# Binder Mutations at the Proline-Rich Face of a Histidine Phosphatase Family Protein

## Sequences

The target was a histidine phosphatase family protein from an Acidimicrobiales bacterium, and the segment modelled may be only one domain of it. The binder was an 86-residue minibinder.

Target sequence: MPTPAEPPPSIHLIRHAQAGSRARWDGDDELRPLSERGARQAELIATALAPAGIDEVWTSRYVRCRQTVEPLGAALDVQVHDHATLAEGGWGTDALDALLAAVAEGRTVAACSHGDVLPSLVAAAVRRGATLVGPPAPKKGGRYTCTVVDGQIGRIIGYPPPDRDD

Starting binder sequence: QSEAEELLKMKDEADDPKEMFKVIERLMYVAIEYGLDDEFYELNKIYYGYDPDDPDELDGEQIEEFEKKFYDLIDKVVDRLRELEQ

Modelled complex:
Amino acid sequence: MPTPAEPPPSIHLIRHAQAGSRARWDGDDELRPLSERGARQAELIATALAPAGIDEVWTSRYVRCRQTVEPLGAALDVQVHDHATLAEGGWGTDALDALLAAVAEGRTVAACSHGDVLPSLVAAAVRRGATLVGPPAPKKGGRYTCTVVDGQIGRIIGYPPPDRDD
Amino acid sequence: QSEAEELLKMKDEADDPKEMFKVIERLMYVAIEYGLDDEFYELNKIYYGYDPDDPDELDGEQIEEFEKKFYDLIDKVVDRLRELEQ
């Protein structure tokens, strides 16, 4: 009896790409944009994820997150939607539950968030039984793919930022 | 030998913020594996708060704060691992 293949990923988690210097930004931090390098990373992320069967693109309301996934939204011809659970300072378990609910409705979702939210989301998934292959915290422009099995994340695989040399 | 002993070795060998961020990543793995939620929250806060992608942006005061938190958190994680062995 052949064993079933593992399902394709249904959740893609993206930490926003490189942003401009926080120390040199004197405006509202929510408006701090991607750097020129970050904009290039966003294009590379779109290229990498365009074939992934993504139905929905979610983002934190922060400009740097939206800018990270706007090229992906354009490549997929879908709207990029703000999702409150992805905002900086939010609870990763809330984001995890929202993503799992969307997958339960048959969706494949890419979600862009921050370096505080994503590690807590990953930690919550591992506590619920997921396997993590990769770092527990993503670098800017890094991402994870996640399979969903029986309503929970099964396997999480981390990927470095798309323009990293190592 | 033990996870606790390996962490203490890494604590002694880490000499600069770049190395300390790598140790914090290892500590985050340990906290996830052993269900150390409070310690994971503190590690995540330090890791995110001092920005591992731009360590050269830290000034001397920030580096001192980071190092104090780093050493304190390793000791907390080691203590929690030893409690789990009881």

All structures and binding outcomes described here were computed, and none has been tested at the bench.

## The site

The target's site combined an apolar patch with charged surroundings. Target Pro119, Ala123 and Val126 lay on helices, and target Pro135, Pro136 and Ala137 on a nearby loop. Around them stood target Arg15, Arg127, Lys139 and Lys140, which are basic, and target Glu88, which is acidic.

In the starting model, binder helix 2 supplied Met28, Tyr29 and Ile32 to the apolar patch. Helix 3 supplied Asp37, Phe40, Asn44, Tyr47 and Tyr48, and the loop after it placed Asp51 and Asp53 near the target's lysines. Each mutant below was compared with the parent sequence, meaning the best design up to that point.

## p.Tyr29Phe with p.Phe40Met

Tyr29 hydrogen-bonded to the backbone of target Gly134 and lay against target Pro135 and Pro136. Phe40 filled the space beside target Pro119 and Ala123. Both were replaced in this mutant.

Owing to p.Tyr29Phe and p.Phe40Met, the complex was predicted to weaken greatly, and the parent sequence was retained. The model gave no reliable placement for the mutant, so its new contacts could not be read. Phe29 lacks the hydroxyl that lets Tyr hydrogen-bond through its side chain, which may have contributed, but the two mutations were not separated.

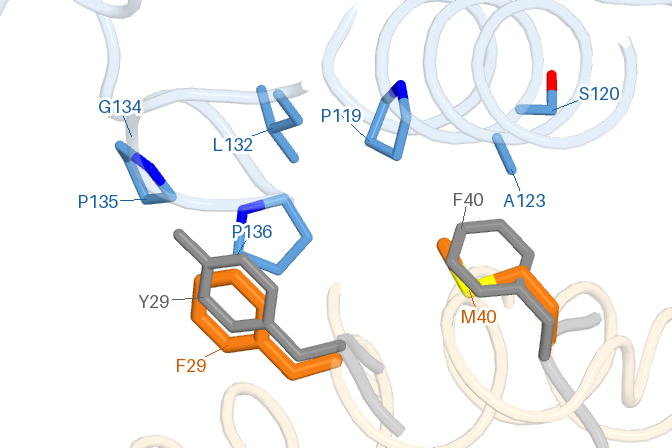
Close-up of p.Tyr29Phe and p.Phe40Met, with the old side chains gray, the new ones orange and target residues, including Pro119, Ala123, Gly134 and Pro136, blue. Dashes in these pictures mark polar contacts in a single prediction; some don't hold up in repeat predictions, and the text doesn't count them.

## p.Ile32Phe with p.Gly35Asp, p.Tyr47Phe and p.Glu57Gln

Ile32 sat against target Ala123 and Val126, and Tyr47 against target Ala137. The backbone of Gly35 hydrogen-bonded to target Arg127, while Glu57 made only slight contact with target Ser21.

For the p.Ile32Phe, p.Gly35Asp, p.Tyr47Phe and p.Glu57Gln variant, binding to the target probably deteriorated by a wide margin, so none of the four was kept. The interface was not modelled with confidence. Phe is bulkier than Ile and may have suited position 32 poorly, although any of the other mutations could have been responsible.

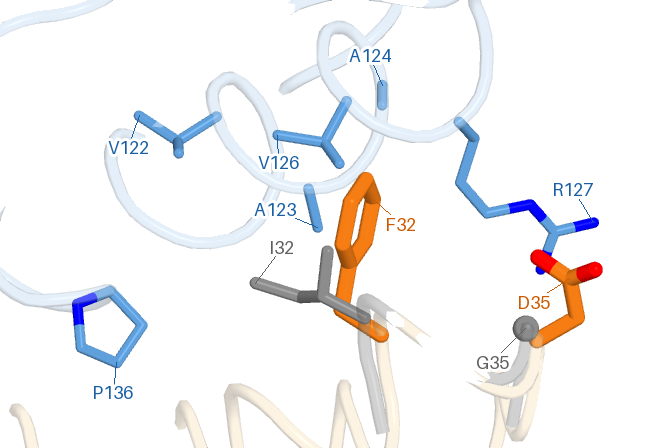
Close-up of p.Ile32Phe and p.Gly35Asp, laid onto the earlier design's pose, near target Ala123, Val126, Arg127 and Pro136.

## p.Glu25Trp with p.Leu36Lys

In the parent sequence, Glu25 only grazed target Pro136 and Lys139, and Leu36 made similarly slight contact with target Arg127.

As far as binding the target went, p.Glu25Trp with p.Leu36Lys was predicted to be detrimental, clearly though not drastically, and the parent sequence stood. Trp25 gained contacts with target Pro119, Ala123 and Pro136, including hydrogen bonds to the backbones of the two prolines. Lys36 reached target Trp91 and formed a salt bridge with target Asp94. The binder also shifted: Met28 left target Pro136, Ile32 left target Val126, and Asp37 lost its salt bridge with target Arg127. The bulk of Trp25 may have helped force this shift, making the new contacts costly.

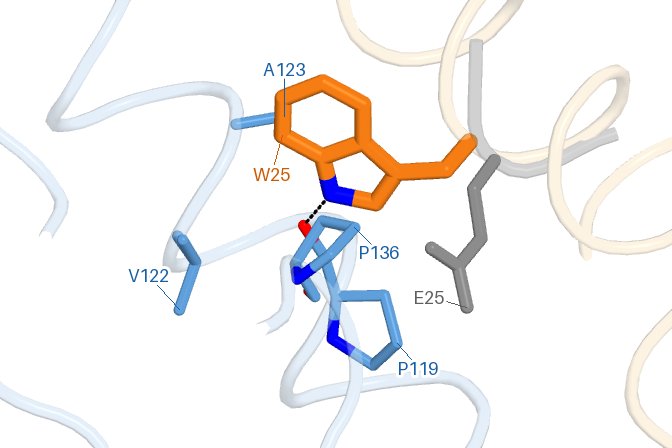
Close-up of p.Glu25Trp, with the old binder laid onto the new pose, near target Pro119, Val122, Ala123 and Pro136.

## p.Ile32Met with p.Glu33Gln

Ile32 still rested on target Ala123 and Val126. Its neighbor Glu33 had no steady contact with the target.

The p.Ile32Met and p.Glu33Gln variant was predicted to bind the target far better. Both mutations were carried forward into a new parent sequence. Met32 kept the two earlier contacts and added target Val122, Leu132 and Pro136, while Gln33 remained without a steady contact. Asp53 lost its salt bridge with target Lys139. The longer, flexible and apolar Met side chain probably suited this greasy surface, though p.Glu33Gln was never tested apart from it.

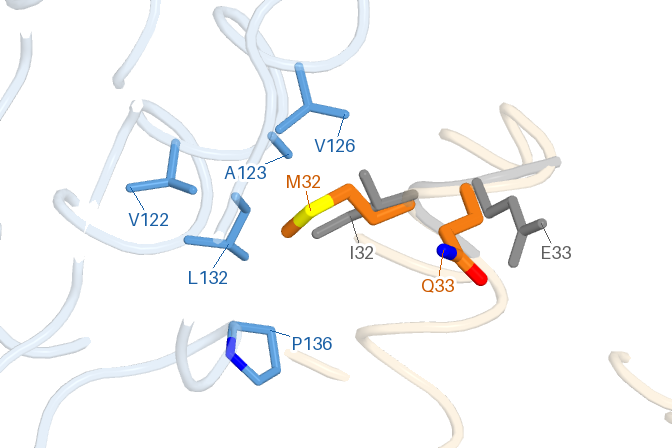
Close-up of p.Ile32Met and p.Glu33Gln near target Val122, Ala123, Val126, Leu132 and Pro136.

## p.Asp15Glu with p.Asp37Ala, p.Tyr41Glu and p.Asp53Glu

Asp15 and Tyr41 had no steady target contact. Asp37 lay against target Arg127 and formed a salt bridge with it. Asp53 formed salt bridges with target Arg22, Arg32 and Lys140.

For p.Asp15Glu, p.Asp37Ala, p.Tyr41Glu and p.Asp53Glu, the model expected binding to rise clearly. All four entered the parent sequence, joining Met32 and Gln33. Glu53 formed a salt bridge with target Arg15, touched target Lys139 and Lys140, and hydrogen-bonded to the backbone of Lys140. Glu41 hydrogen-bonded to target Ser120. Ala37 kept contact with target Arg127 but lost the salt bridge, and Asp51 lost one with target Arg15. The extra length of Glu53 may have helped it engage this basic area, but the gain belonged to the group.

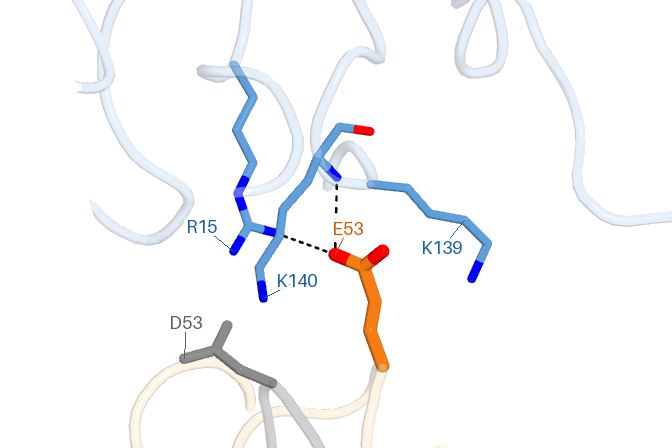
Close-up of p.Asp53Glu, with the old binder laid onto the new pose, near target Arg15, Lys139 and Lys140.

## p.Ala37Arg with p.Glu41Arg, p.Asn44Val and p.Tyr48Phe

Ala37 touched target Arg127, and Glu41 hydrogen-bonded to target Ser120. Asn44 hydrogen-bonded to the backbone of target Asp116 and lay on target Pro119. Tyr48 hydrogen-bonded to target Glu88 and also contacted target Gly115 and Asp116.

The mutant carrying p.Ala37Arg, p.Glu41Arg, p.Asn44Val and p.Tyr48Phe was scored. Predicted verdict: a large loss, with the parent sequence unchanged. The hydrogen bonds at positions 41, 44 and 48 all disappeared. Arg41 moved to target Trp91, Val44 kept only apolar contact with target Asp116 and Pro119, and Phe48 touched only target Gly115. Glu53 also lost its salt bridge with target Arg15. Arg37 sat beside target Arg127, where like charges probably repelled.

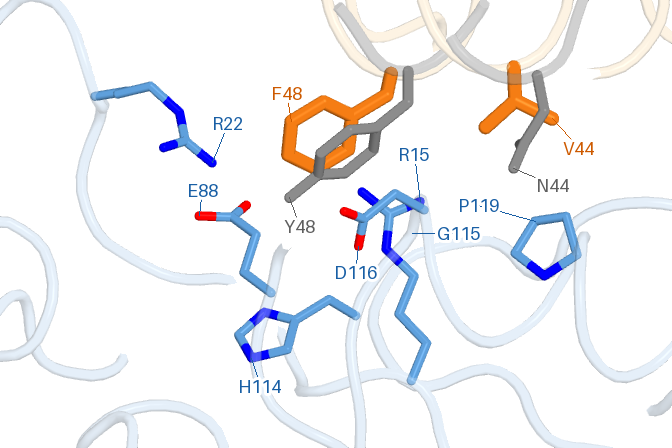
Close-up of p.Tyr48Phe and p.Asn44Val near target Glu88, Gly115, Asp116 and Pro119.

## p.Ala37Trp with p.Tyr48His

The same two positions were altered differently here. Ala37 touched target Arg127, and Tyr48 hydrogen-bonded to target Glu88 while lying against it and target Gly115 and Asp116.

Owing to p.Ala37Trp and p.Tyr48His, the complex was predicted to stay about as strong as before. With no improvement, neither mutation was carried forward. Trp37 extended its contacts to target Ala123 and Val126, and His48 kept the hydrogen bond to target Glu88. Asp51 gained a salt bridge with target Arg22. His, like Tyr, can hydrogen-bond through its side chain, which may explain why it was tolerated.

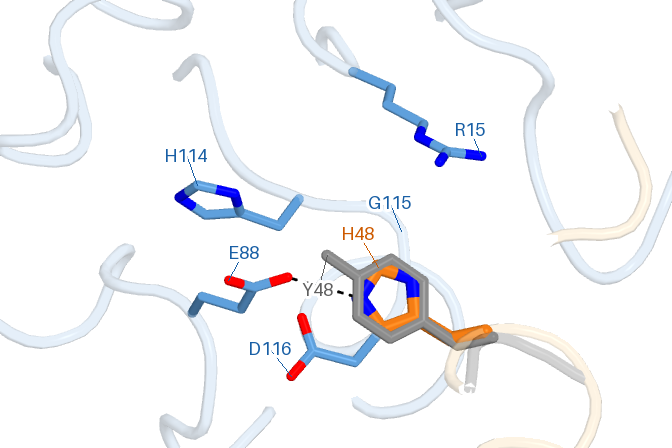
Close-up of p.Tyr48His near target Arg15, Glu88, His114, Gly115 and Asp116.

## p.Tyr29Asp with p.Ala37His, p.Asn44Asp and p.Glu53Asp

In the current parent sequence, Tyr29 made only light contact with target Leu132, Gly134 and Pro136. Ala37 touched target Arg127, Asn44 held the backbone of target Asp116, and Glu53 engaged target Arg15, Lys139 and Lys140.

For the p.Tyr29Asp, p.Ala37His, p.Asn44Asp and p.Glu53Asp variant, binding to the target probably deteriorated severely, and the parent sequence remained in place. No trustworthy set of new contacts emerged. Asp29 would have put a charge near apolar target residues, a plausible but unisolated cause.

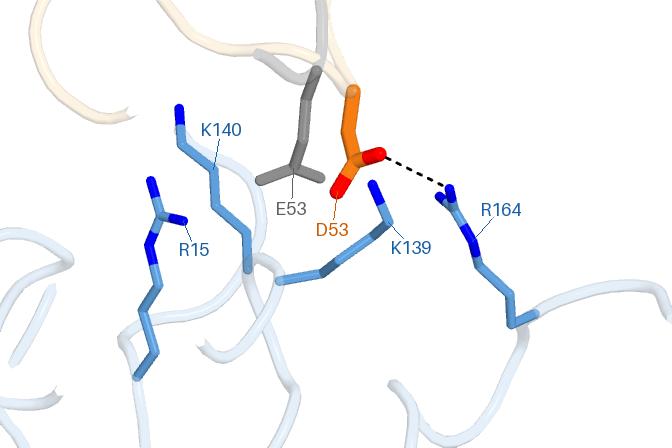
Close-up of p.Glu53Asp near target Arg15, Lys139, Lys140 and Arg164.

## p.Tyr29Val with p.Asp51Phe

Tyr29 again made light contact with target Leu132, Gly134 and Pro136. Asp51 formed a salt bridge with target Lys140.

As far as binding the target went, p.Tyr29Val with p.Asp51Phe was predicted to be clearly detrimental, and both mutations were dropped. Val29 rested on target Pro136, but Phe51 found no steady contact. Glu25 lost target Pro136, and Glu53 lost both its salt bridge with target Arg15 and its contact with target Lys139. Phe51 has no charge to pair with target Lys140, which probably accounts for part of the loss.

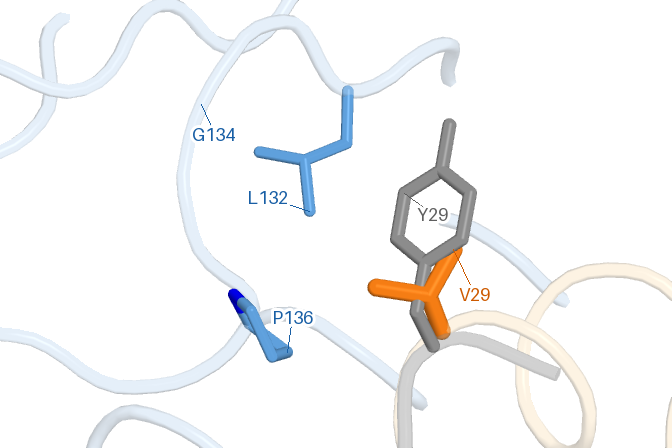
Close-up of p.Tyr29Val near target Leu132, Gly134 and Pro136.

## p.Glu25Ile with p.Phe40Trp, p.Asn44Tyr and p.Glu53Ile

Glu25 lay against target Pro136, and Phe40 against target Pro119 and Ala123. Asn44 held the backbone of target Asp116, and Glu53 engaged target Arg15, Lys139 and Lys140.

The p.Glu25Ile, p.Phe40Trp, p.Asn44Tyr and p.Glu53Ile variant was predicted to bind the target far worse, leaving the parent sequence as it was. The modelled interface was too uncertain to interpret. Ile53 could not have formed the salt bridge Glu53 made with target Arg15, but three other positions had changed as well.

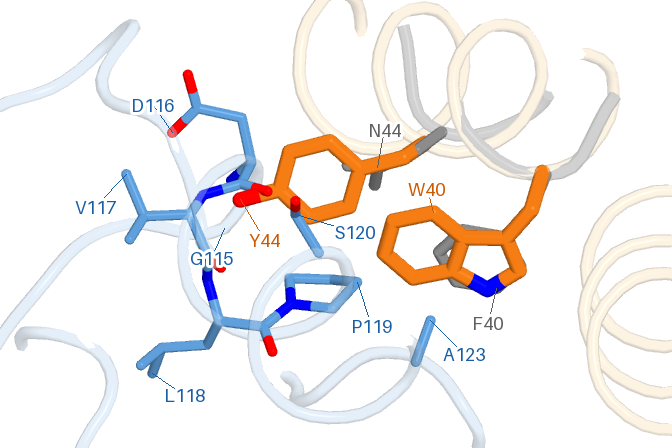
Close-up of p.Asn44Tyr and p.Phe40Trp, laid onto the earlier design's pose, near target Gly115, Asp116, Pro119 and Ala123.

## p.Phe40Ile with p.Glu41Arg

Phe40 contacted target Pro119 and Ala123, and the adjacent Glu41 hydrogen-bonded to target Ser120.

For p.Phe40Ile with p.Glu41Arg, the model expected binding to fall sharply, so the parent sequence was kept. It offered no dependable view of the new contacts. Ile lacks the aromatic ring of Phe, which may have mattered, but the charge reversal at position 41 could equally have contributed.

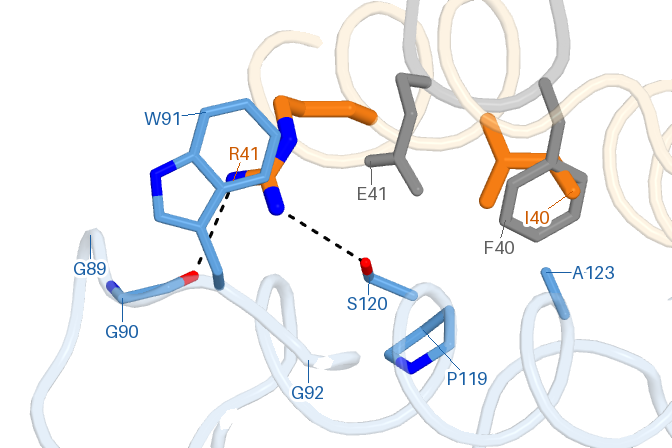
Close-up of p.Phe40Ile and p.Glu41Arg near target Trp91, Pro119, Ser120 and Ala123.

## p.Met32Ser with p.Glu53Arg

Met32 covered target Val122, Ala123, Val126, Leu132 and Pro136. Glu53 formed a salt bridge with target Arg15 and contacted target Lys139 and Lys140.

The pair p.Met32Ser and p.Glu53Arg was scored. Predicted verdict: a large loss, and neither was retained. The mutant's contacts could not be established. Arg53 would have brought positive charge to a basic part of the target, a likely source of repulsion, while the small, polar Ser32 may have added to the damage.

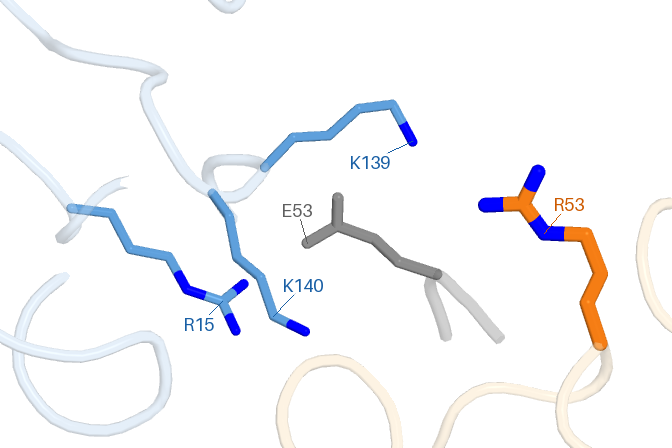
Close-up of p.Glu53Arg, laid onto the earlier design's pose, near target Arg15, Lys139 and Lys140.

## p.Glu25Trp with p.Glu53Gln

Glu25 lay against target Pro136. Glu53 paired with target Arg15, touched target Lys139 and Lys140, and hydrogen-bonded to the backbone of Lys140.

Owing to p.Glu25Trp and p.Glu53Gln, the complex was predicted to weaken clearly, and the parent sequence stayed. Trp25 touched target Pro135 as well as Pro136. Gln53 kept its lysine contacts and the backbone hydrogen bond but lost the salt bridge with target Arg15. Asp54 gained one with target Lys140. Gln is close to Glu in size but uncharged, so the missing charge probably contributed.

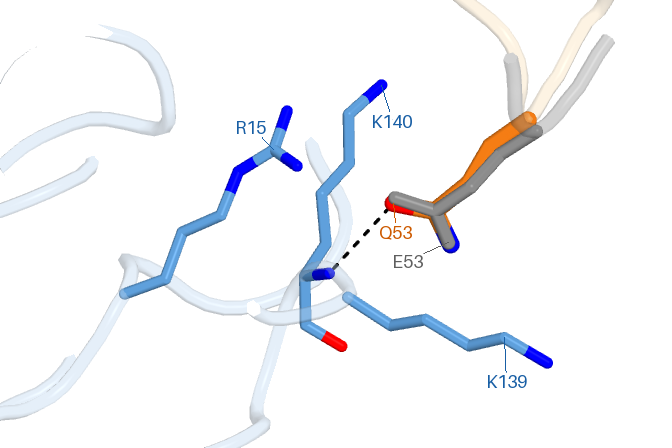
Close-up of p.Glu53Gln near target Arg15, Lys139 and Lys140.

## p.Met32Phe with p.Glu53Ala

Met32 still spanned target Val122, Ala123, Val126, Leu132 and Pro136, and Glu53 held target Arg15 and Lys140.

For the p.Met32Phe and p.Glu53Ala variant, binding to the target probably deteriorated heavily, and the parent sequence was unchanged. A credible arrangement of the mutant was lacking. Ala53 is short and uncharged, so it could not have replaced the salt bridge to target Arg15. The effect of Phe32 could not be separated.

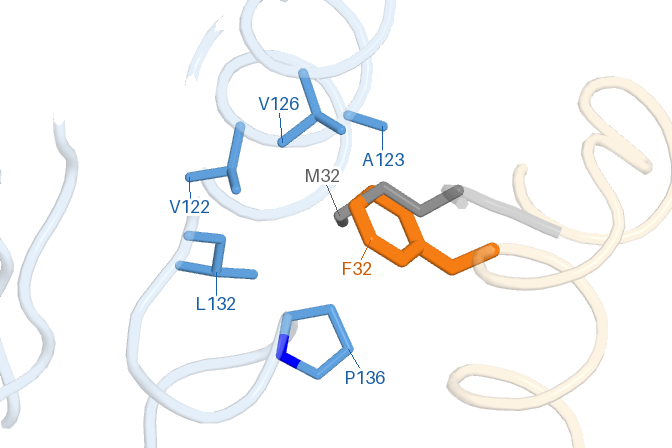
Close-up of p.Met32Phe near target Val122, Ala123, Val126, Leu132 and Pro136.

## p.Met28Lys with p.Ala37Glu, p.Tyr48Glu and p.Glu53Phe

Met28 lay against target Pro136, and Ala37 against target Arg127. Tyr48 hydrogen-bonded to target Glu88, and Glu53 engaged target Arg15, Lys139 and Lys140.

As far as binding the target went, p.Met28Lys, p.Ala37Glu, p.Tyr48Glu and p.Glu53Phe were together predicted to be strongly detrimental, and none was adopted. The model left the new contacts unresolved. Glu48 would have faced target Glu88 with like charge, one probable reason among several possible ones.

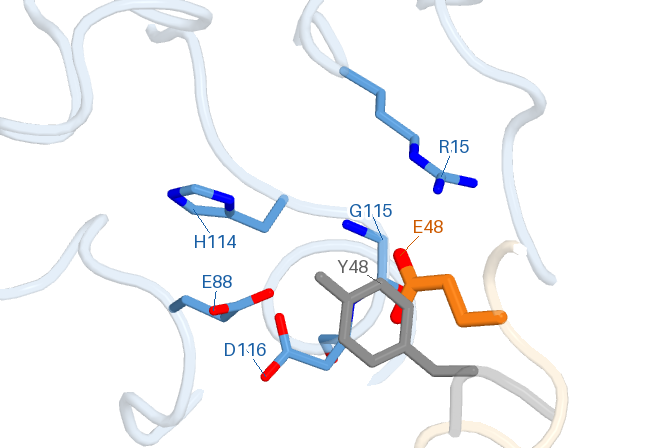
Close-up of p.Tyr48Glu, laid onto the earlier design's pose, near target Arg15, Glu88, His114, Gly115 and Asp116.

## The best design

The best design overall was the mutant that joined p.Asp15Glu, p.Asp37Ala, p.Tyr41Glu and p.Asp53Glu to the earlier p.Ile32Met and p.Glu33Gln. It was predicted to bind far better than the starting sequence, with a confidently modelled interface.

Final binder sequence: QSEAEELLKMKDEAEDPKEMFKVIERLMYVAMQYGLADEFEELNKIYYGYDPEDPDELDGEQIEEFEKKFYDLIDKVVDRLRELEQ

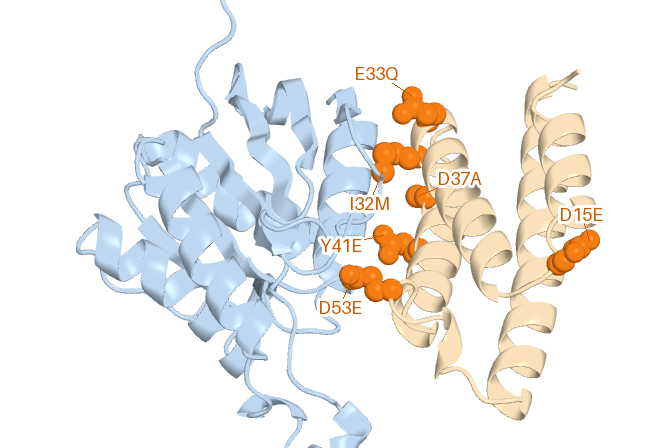
The whole final complex, with the target pale blue, the binder pale orange and the side chains that differ from the start shown as orange spheres.

## What this target wants from a binder

The predictions favor a long, flexible, apolar side chain at position 32, facing target Val122, Ala123, Val126, Leu132 and Pro136. Met served best there, while mutants with Phe or Ser fared far worse, always alongside other mutations. Phe was favored at position 40, against target Pro119 and Ala123, since every mutant with Met, Trp or Ile there lost heavily. Met28 and Tyr29 also appeared worth keeping beside the target's prolines.

Near target Arg15, Lys139 and Lys140, the predictions favor acidic side chains: Glu at position 53 and Asp at position 51. No replacement for Glu53 held up, whether shorter, neutral, apolar or basic, though none was tested alone.

On helix 3, Asn44 and Glu41 were favored for their hydrogen bonds to the target. Position 48 seemed to want a side chain able to hydrogen-bond to target Glu88, with Tyr preferred and His tolerated. Position 37 accepted Ala or Trp, whereas Arg, His and Glu appeared only in mutants that lost badly.

The changes to avoid are positive charge near the target's basic residues, negative charge facing target Glu88, and Trp at position 25, which brought extra contacts but weaker predicted binding both times. More contacts did not by themselves mean a better design.